The target is the bacterial lysine N-acyltransferase MbtK: MKYLMKLHLRTCTQADLPRITTWLHADHVRRAWGDPDGNLELLRAEAPHGSWRAIIVADGVDVGLILWQHPTRHELDVAGLHDIPASVIDIDIMIGEQAATGKGIGSAAIKLVAEAALHNPEVPFVMACAHVENHASQRAFEQAGFRRDRIFDDVPHGHYVLMVRHR

The starting binder is a nanobody: EVQLVESGGGLVQPGGSLRLSCAASGYTLSHFINGWYRQAPGKGREFVAAIDWDGDINYADSVKGRFTISRDNSKNTVYLQMNSLRAEDTAVYYCAASTPTPLALAYWGQGTQVTVSS

Structure prediction before any mutation:
């Protein structure tokens, strides 16, 4: 039996950027998210229409960031994902605090977003892209009810597993 | 406001050359992967070339040896030199900027038409 923890999401605001900057520079985040400068520049900008950002709060502590969005048709086409409708929700996540990794926090946050997204009947399924070598991310999505669908090559970014979850 | 503005497209004969430019404003070019993509009529948008913040370059197999991507950080501009053009290179060419994460093409230009016809 897992230890019961209080987990919730709160809207990310510009006041969160200093903490997020620290997270983006942490080695375990850099391995999955890459160089921090571009990501930080995007997060300083207003979230585009059809995209959302939240802080993961575990037992009253801010521990990570979760993003979800409708992908654009162009992004999907460039990745060779021509059969994926743009009405899906695509999820990205970082657990910024090293001490909070490996504790089921990531999968619990993913589950909250996935379940909320799937309540909307216009969302046929939710998805995520995990690097083929990022086994921790793949496991976190599996624990949140996602399955591996296929491997695909997103040339400037690398090789990824498409993870999907249906209603 | 972020903008990417392509220029340099046009009509050219097979075997000819064009140089595309992408002038970026409102963001720091060297913080992103800068790339060129193209879309031919009836097809999905496809990767052509990219240059990352360290200067590492990737090309689609169909353009290797004919196209050269470059970047001038002082002018916040990305270039695509296209040589030995073929009819199958006919497309709208877009520049884009992305972060290292997948499906993170953050900024797109409006596109410039390249037409290769005899």
């Amino acid at each position: 039996m897992k230890y019961l923890m209080k987990l919730h999401l709160r809207t990310c605001t510009q006041a969160d950027l200093p903490r997020i900057t620290t997270w983006l520079h942490a080695d375990h985040v850099r391995r999955a998210w890459g160089d921090p400068d571009g990501n930080l520049e995007l997060l300083r900008a207003e979230a585009p229409h059809g995209s959302w950002r939240a802080i993961i709060v575990a037992d009253g502590v801010d521990v990570g960031l979760i993003l979800w969005q409708h992908p654009t048709r162009h992004e999907l086409d460039v990745a060779g994902l021509h059969d994926i409708p743009a009405s899906v929700i695509d999820i990205d996540i970082m657990i910024g605090e090293q001490a909070a990794t490996g504790k089921g926090i990531g999968s619990a946050a993913i589950k909250l977003v996935a379940e909320a997204a799937l309540h909307n009947p216009e969302v046929p399924f939710v998805m995520a892209c995990a690097h083929v070598e990022n086994h921790a991310s793949q496991r976190a999505f599996e624990q949140a009810g996602f399955r591996r669908d296929r491997i695909f090559d997103d040339v400037p970014h690398g090789h990824y597993v498409l993870m999907v979850r249906h209603r | 406001e972020v903008q990417l503005v392509e220029s340099g497209g046009g009509l050219v004969q097979p075997g000819g050359s064009l140089r595309l430019s992408c002038a970026a404003s409102g963001y720091t070019l060297s913080h992103f992967i800068n790339g060129w993509y193209r879309q031919a009529p009836g097809k999905g948008r496809e990767f052509v070339a990219a240059i990352d913040w360290d200067g590492d370059i990737n090309y689609a197999d169909s353009v290797k040896g004919r196209f050269t991507i470059s970047r001038d950080n002082s002018k916040n501009t990305v270039y695509l030199q296209m040589n030995s053009l073929r009819a199958e290179d006919t497309a709208v060419y877009y520049c884009a900027a992305s972060t290292p994460t997948p499906l993170a093409l953050a900024y797109w230009g409006q596109g410039t038409q390249v037409t290769v016809s005899s």

The nanobody's CDR1 loop lies against the target helix bearing Asp37, Gly38, Glu41 and Leu42. CDR3 reaches target Trp33, Glu75, Cys129, His157 and Tyr160, while the framework meets target His74, Val78, Val155 and Pro156. Numbering is sequential along each chain, with no antibody scheme applied.

All structures and binding effects here are predictions, so experiments might show something different. Each mutant is built on, and compared with, the best binder so far, called the working design. Replacements are always in the binder.

Problem: What happens with arginine in place of Phe32 in CDR1 and phenylalanine in place of Leu105 in CDR3?

Solution: The mutant is predicted to bind far worse and is set aside. Phe32 ordinarily rests against target Gly38, Glu41 and Leu42, and Leu105 against target Glu75 and Val78. The mutant cannot be placed reliably on the target, and neither replacement can be blamed alone.

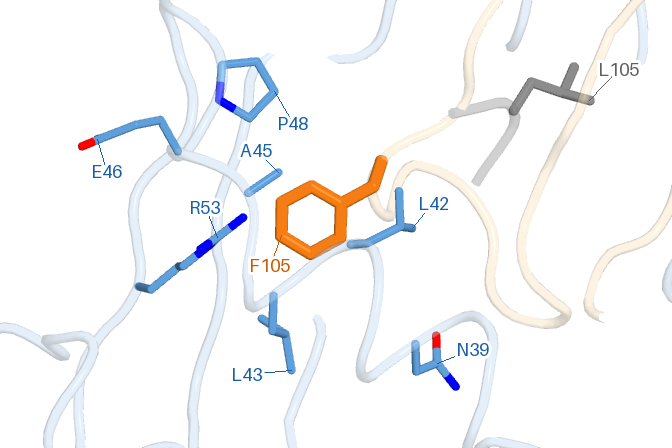
Phenylalanine in place of Leu105, overlaid on the earlier pose near target Leu42 and Pro48, with the old side chain gray, the new one orange and target residues blue. Only one of the repeated predictions is pictured each time, with dashes for its possible hydrogen bonds; only those that persist from model to model count as bonds in the text.

Problem: How does CDR1 fare with lysine in place of both Tyr27 and Thr28, and asparagine in place of His31?

Solution: This is a predicted loss, so the working design stands. Lys27 leans on target Glu41, but positions 28 and 31 give up their hydrogen bonds to it, and the backbone bond from 31 to target Gly38 goes too. Nearby positive charge seems a poor substitute for those bonds.

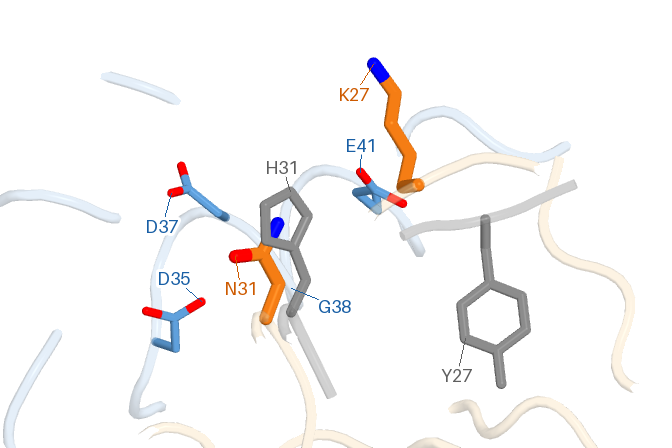
Asparagine in place of His31 and lysine in place of Tyr27, beside target Asp37, Gly38 and Glu41.

Problem: What does glutamine in place of Ser98 do in CDR3?

Solution: It is predicted to destabilize the complex greatly, and serine stays. The small hydroxyl side chain hydrogen-bonds to target His157. Glutamine may be too long for that space, though the mutant yields no trustworthy structure to confirm it.

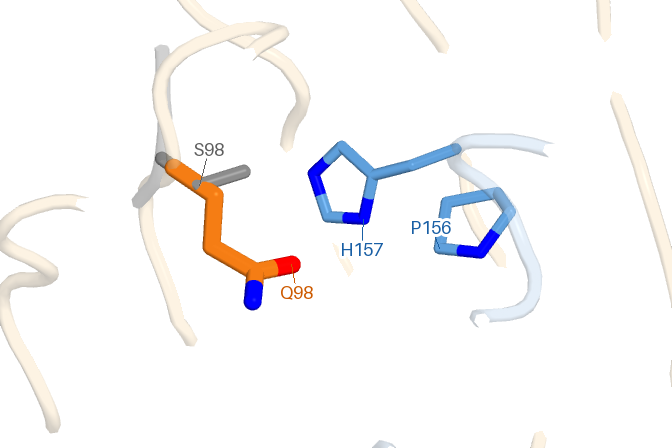
Glutamine in place of Ser98, near target Pro156 and His157.

Problem: What follows from arginine in place of Tyr27, tryptophan in place of Thr28 and phenylalanine in place of Ile33, all in CDR1?

Solution: The mutant is expected to be a much weaker binder and is dropped. In the working design, Thr28 bonds through its backbone to target Glu41, Tyr27 grazes that glutamate, and Ile33 brushes target Pro156 and His157. The mutant's placement is too uncertain for contacts to explain the loss.

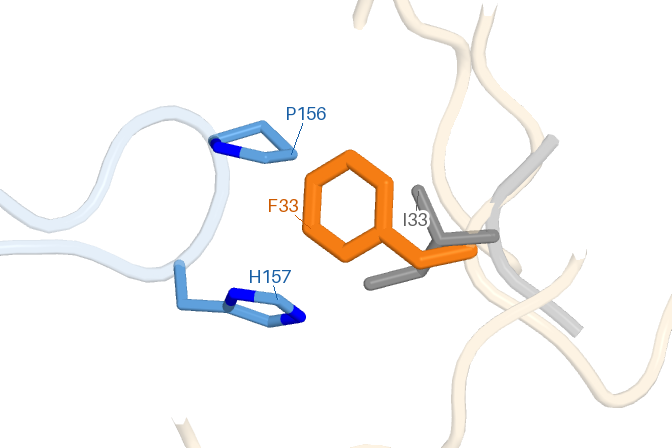
Phenylalanine in place of Ile33, near target Pro156 and His157.

Problem: How does CDR3 respond to arginine in place of Thr101 and lysine in place of Ala106?

Solution: The pair is predicted to stabilize the complex, and both enter the working design. Arg101 keeps threonine's contact with target Trp33 and adds a salt bridge to target Asp92. Position 106 moves from target Leu42 to Glu75. Long, positive side chains plausibly suit these acidic neighbors, although this mutant cannot separate their contributions.

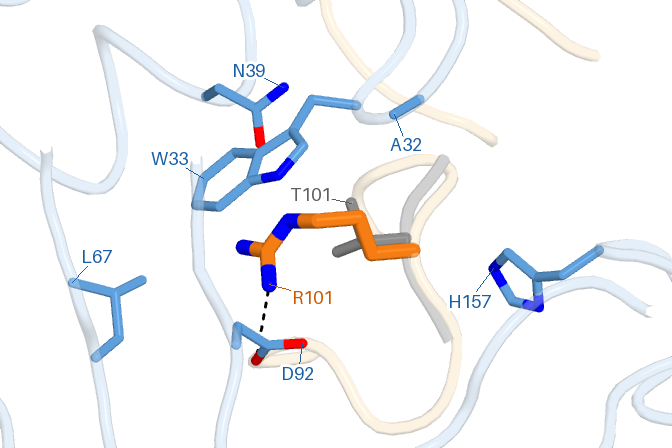
Arginine in place of Thr101, among target Trp33, Asn39 and Asp92.

Problem: What comes of leucine in place of Thr28, proline in place of Arg101 and valine in place of Leu103?

Solution: The mutant is predicted to bind worse and is not kept. Leu28 preserves the backbone bond to target Glu41, but Pro101 cannot form the salt bridge to target Asp92. The shorter Val103 only skims target Glu75, Leu76 and Cys129, where leucine fits closely. Reduced reach in CDR3 is a likely cause.

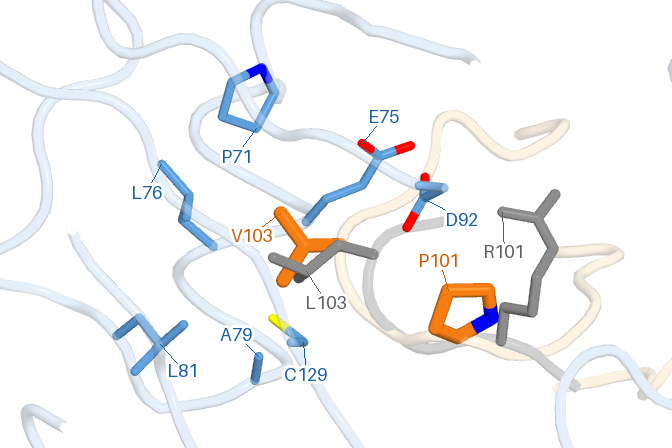
Valine in place of Leu103 and proline in place of Arg101, with target Glu75, Leu76, Asp92 and Cys129.

Problem: What is the effect of glycine in place of Ala50 in CDR2?

Solution: A weaker binder is expected, so alanine remains. Its methyl group sits against target Pro156, whereas glycine makes no lasting contact. Even this small nonpolar touch appears useful.

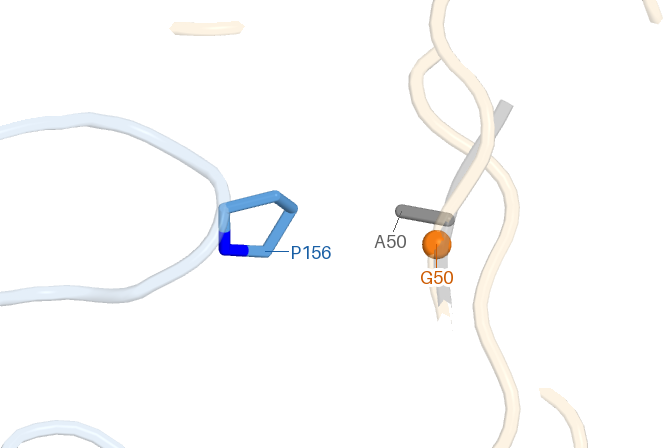
Glycine in place of Ala50, beside target Pro156.

Problem: What changes with tyrosine in place of Phe32?

Solution: The predicted loss is large, and phenylalanine stays. Tyrosine gains a hydrogen bond to target Glu41 but loses contact with target Leu42, and binder Thr28 loses its backbone bond to that same glutamate. Accommodating the hydroxyl may displace the ring and its neighbors at a cost the new bond cannot repay.

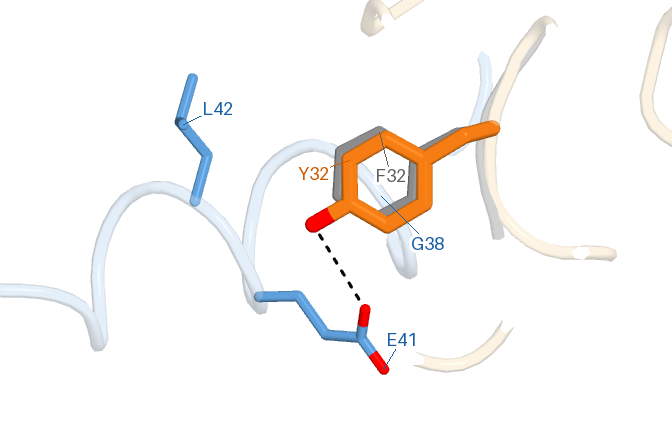
Tyrosine in place of Phe32, with target Gly38, Glu41 and Leu42.

Problem: How does glycine in place of Lys106 affect the complex?

Solution: Predicted binding is essentially unchanged, and the working design keeps lysine. Lysine lies against target Glu75, which glycine hardly reaches. That contact therefore looks dispensable, suggesting that Arg101 supplies most of the earlier gain.

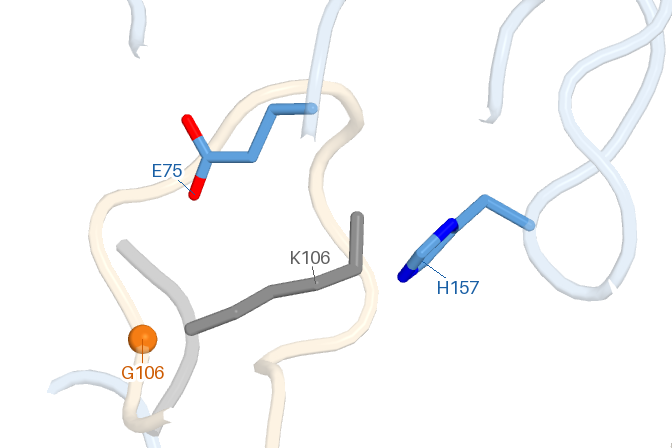
Glycine in place of Lys106, near target Glu75 and His157.

Problem: What happens in CDR3 with glutamate in place of Leu103 and alanine in place of Leu105?

Solution: Together they are predicted to destabilize the complex, and both leucines stay. In the working design, Leu103 nestles against target Glu75, Leu76 and Cys129, while Leu105 now meets target Leu42 and Pro48. Each new side chain merely grazes Glu75. Lost nonpolar packing probably matters, and glutamate may also be repelled by the acidic surroundings.

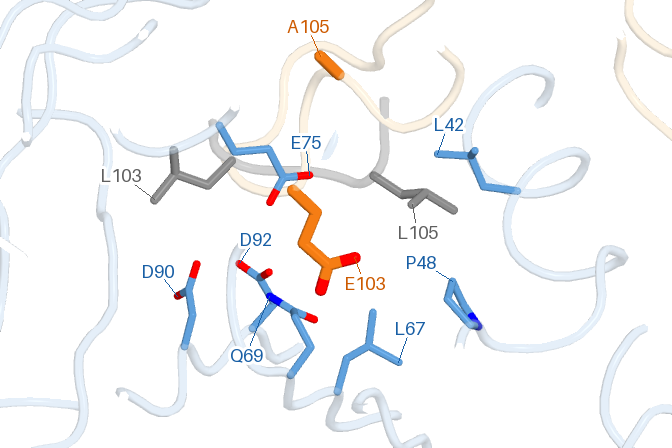
Glutamate in place of Leu103 and alanine in place of Leu105, with target Leu42, Pro48, Glu75 and Asp90.

Problem: What results from glutamate in place of Thr28, tyrosine in place of Arg101 and methionine in place of Pro102?

Solution: This mutant is predicted to bind worse and is discarded. The nanobody shifts, taking position 28 from target Glu41 to His74. Position 101 leaves target Trp33 and Asp92 for a patch including Pro48, Gln69 and Glu75, and position 102 leaves target Cys129, Asp154 and Tyr160 for Pro71, Glu75 and Leu76. The new contacts apparently fail to make up for the old arrangement.

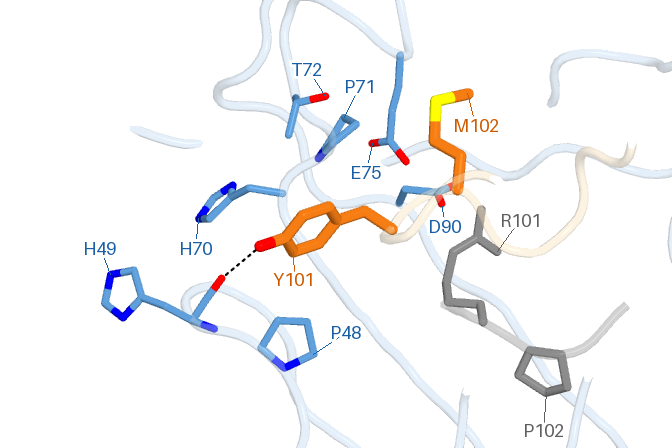
Tyrosine in place of Arg101 and methionine in place of Pro102, with the earlier binder overlaid on the mutant's pose near target Pro48, Pro71 and Glu75.

Problem: What about tryptophan in place of Phe32 together with proline in place of Ala50?

Solution: The two are predicted to leave binding about the same, and neither is adopted. Trp32 gives up packing against target Glu41 and Leu42 but stays on Gly38 and hydrogen-bonds to its backbone. Position 50 trades target Pro156 for Val155, and binder Thr28 gains a bond to target Glu41. Gains and losses may simply cancel.

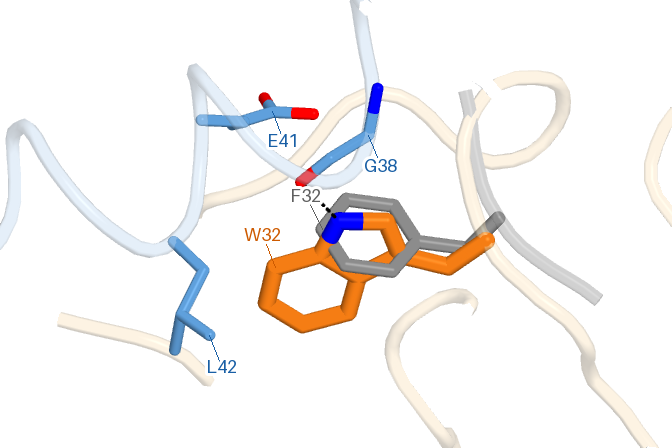
Tryptophan in place of Phe32, with target Gly38, Glu41 and Leu42.

Problem: How does glutamine in place of Ala50 fare?

Solution: It brings a predicted loss, so alanine is retained. Glutamine still touches target Pro156, but the hydrogen bond from binder Ser98 to target His157 disappears. The longer side chain may disturb the fit against this stretch of the target.

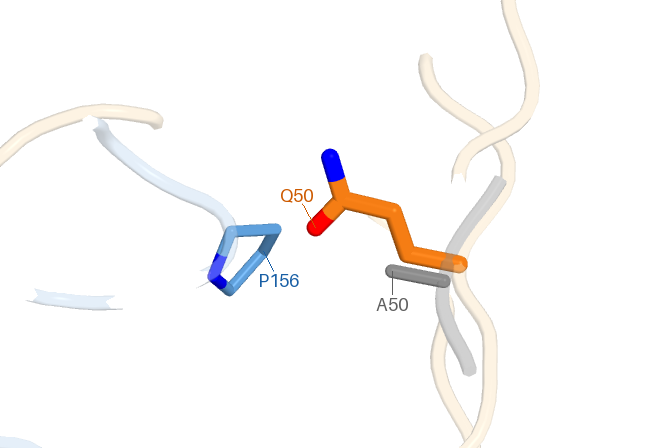
Glutamine in place of Ala50, beside target Pro156.

Problem: What follows from leucine in place of Tyr27, isoleucine in place of Thr99 and alanine in place of Pro102?

Solution: The mutant is expected to be a stronger binder and becomes the working design. Leu27, like tyrosine, scarcely meets target Glu41. Ile99 keeps threonine's packing against target Gly38, Asn39 and Leu42 with a more nonpolar side chain, though its backbone bond to target His157 is lost.

Ala102 stays against target Cys129 and Tyr160, loses contact with Asp154, and gains a backbone hydrogen bond to Tyr160. Removing proline's ring frees the backbone amide and loosens the loop, which may allow that bond. Still, no single replacement can claim the gain.

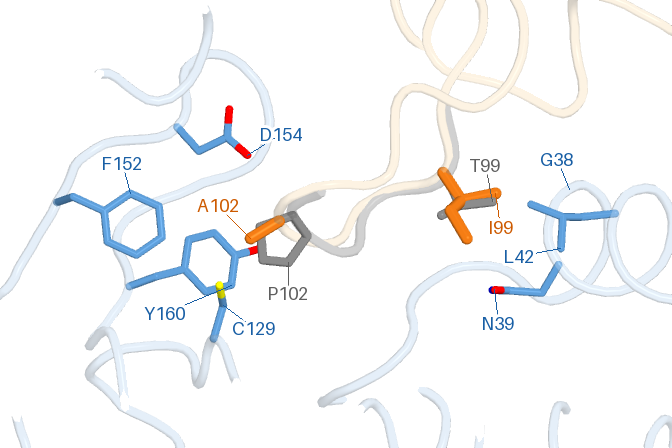
Alanine in place of Pro102 and isoleucine in place of Thr99, with target Gly38, Leu42, Cys129 and Tyr160.

Problem: What is the effect of arginine in place of Gly26 in CDR1 and serine in place of Ala102?

Solution: Binding is predicted to worsen, and neither is kept. Gly26 brushes target Glu41, while arginine finds no steady partner. Ser102 hydrogen-bonds to target Asp90 and the backbone of Cys129 but abandons Tyr160. Backbone bonds from binder His31 to target Gly38 and binder Leu103 to target Asp154 also vanish, perhaps outweighing the new ones.

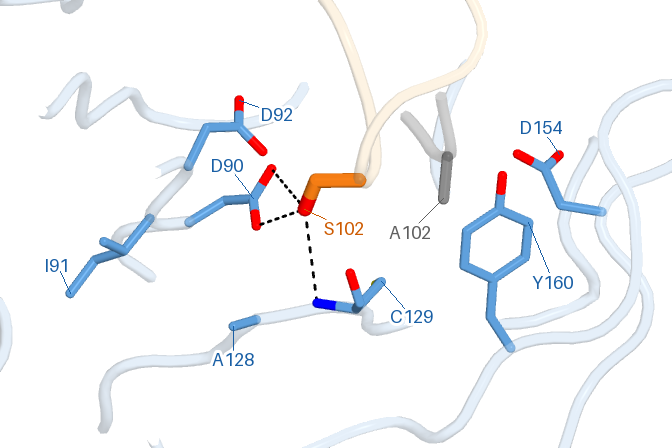
Serine in place of Ala102, among target Asp90, Cys129, Asp154 and Tyr160.

Problem: What does tyrosine in place of Leu27 do?

Solution: Restoring the original residue gives a predicted gain, and it joins the working design. Either side chain only grazes target Glu41, so the effect seems indirect. Binder Thr28 gains a hydrogen bond to that glutamate, Phe32 regains target Leu42, and Ile99 bonds through its backbone to target His157. Some contacts go, including a salt bridge from binder Lys106 to target Glu75. The aromatic ring may help shape CDR1, and the earlier gain alongside Leu27 now appears to belong to the changes at 99 and 102, taken together.

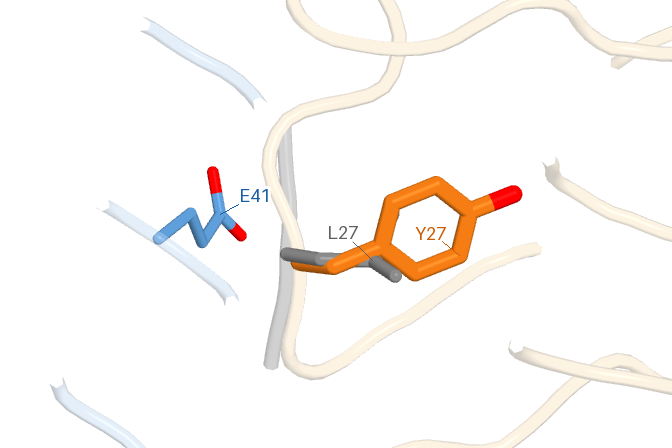
Tyrosine in place of Leu27, near target Glu41.

Problem: How does arginine in place of Tyr27 fare?

Solution: It is predicted to destabilize the complex severely, so tyrosine stays. Arginine turns a glancing contact with target Glu41 into a salt bridge, yet binder Thr28 loses a hydrogen bond to that glutamate and binder Leu105 loses its packing against target Glu75. Arginine may compete for Glu41 while removing the ring's support for the loop.

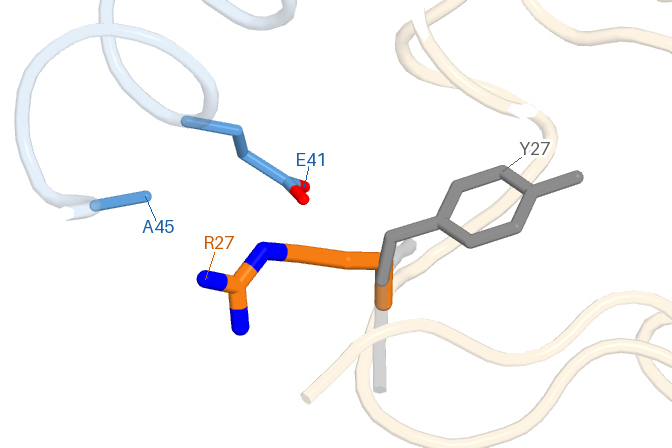
Arginine in place of Tyr27, near target Glu41 and Ala45.

The best design overall is: EVQLVESGGGLVQPGGSLRLSCAASGYTLSHFINGWYRQAPGKGREFVAAIDWDGDINYADSVKGRFTISRDNSKNTVYLQMNSLRAEDTAVYYCAASIPRALALKYWGQGTQVTVSS

It carries isoleucine in place of Thr99, arginine in place of Thr101, alanine in place of Pro102 and lysine in place of Ala106. It is predicted to bind far better than the starting nanobody, with a confidently modelled interface.

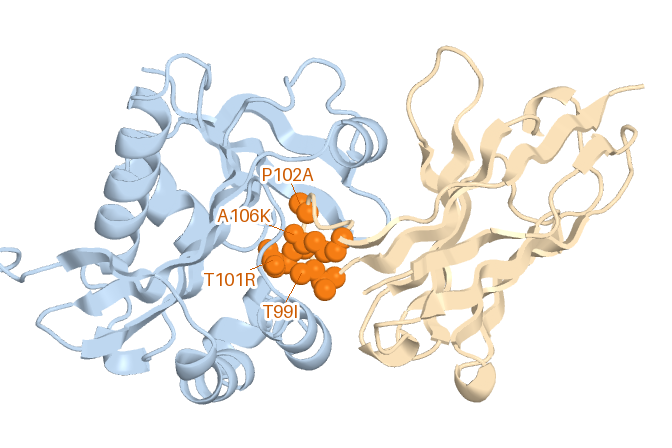
The whole final complex, with the target pale blue, the binder pale orange and the side chains that differ from the start as orange spheres.

The predictions favor a CDR3 that combines a well-placed charge with close nonpolar packing. Binder position 101 favors arginine, which meets target Trp33, Asn39 and Asp92. Position 98 favors a small serine bonded to target His157. Ile99 and Ala102 work as a pair, the first against target Gly38 and Leu42, the second against target Cys129 and Tyr160. Leucines at 103 and 105 cover the surface around target Glu75, while the side chain at 106 seems to matter little.

In CDR1, the predictions favor Tyr27 as apparent loop support, Thr28 and His31 bonded to target Glu41, and phenylalanine at 32, where tryptophan is tolerated at least alongside Pro50. Binder Ala50 and framework Phe47 suit target Pro156, and the unaltered framework residues Tyr37, Arg45 and Trp108 cover target His74 and Val78.

The predictions argue against glutamine at 98, glycine or glutamine at 50, tyrosine at 32, arginine at 27, and combinations that shorten the CDR3 leucines or make position 103 acidic. On this acidic site, a new salt bridge or hydrogen bond is no assurance of stronger predicted binding if it unsettles the contacts around it.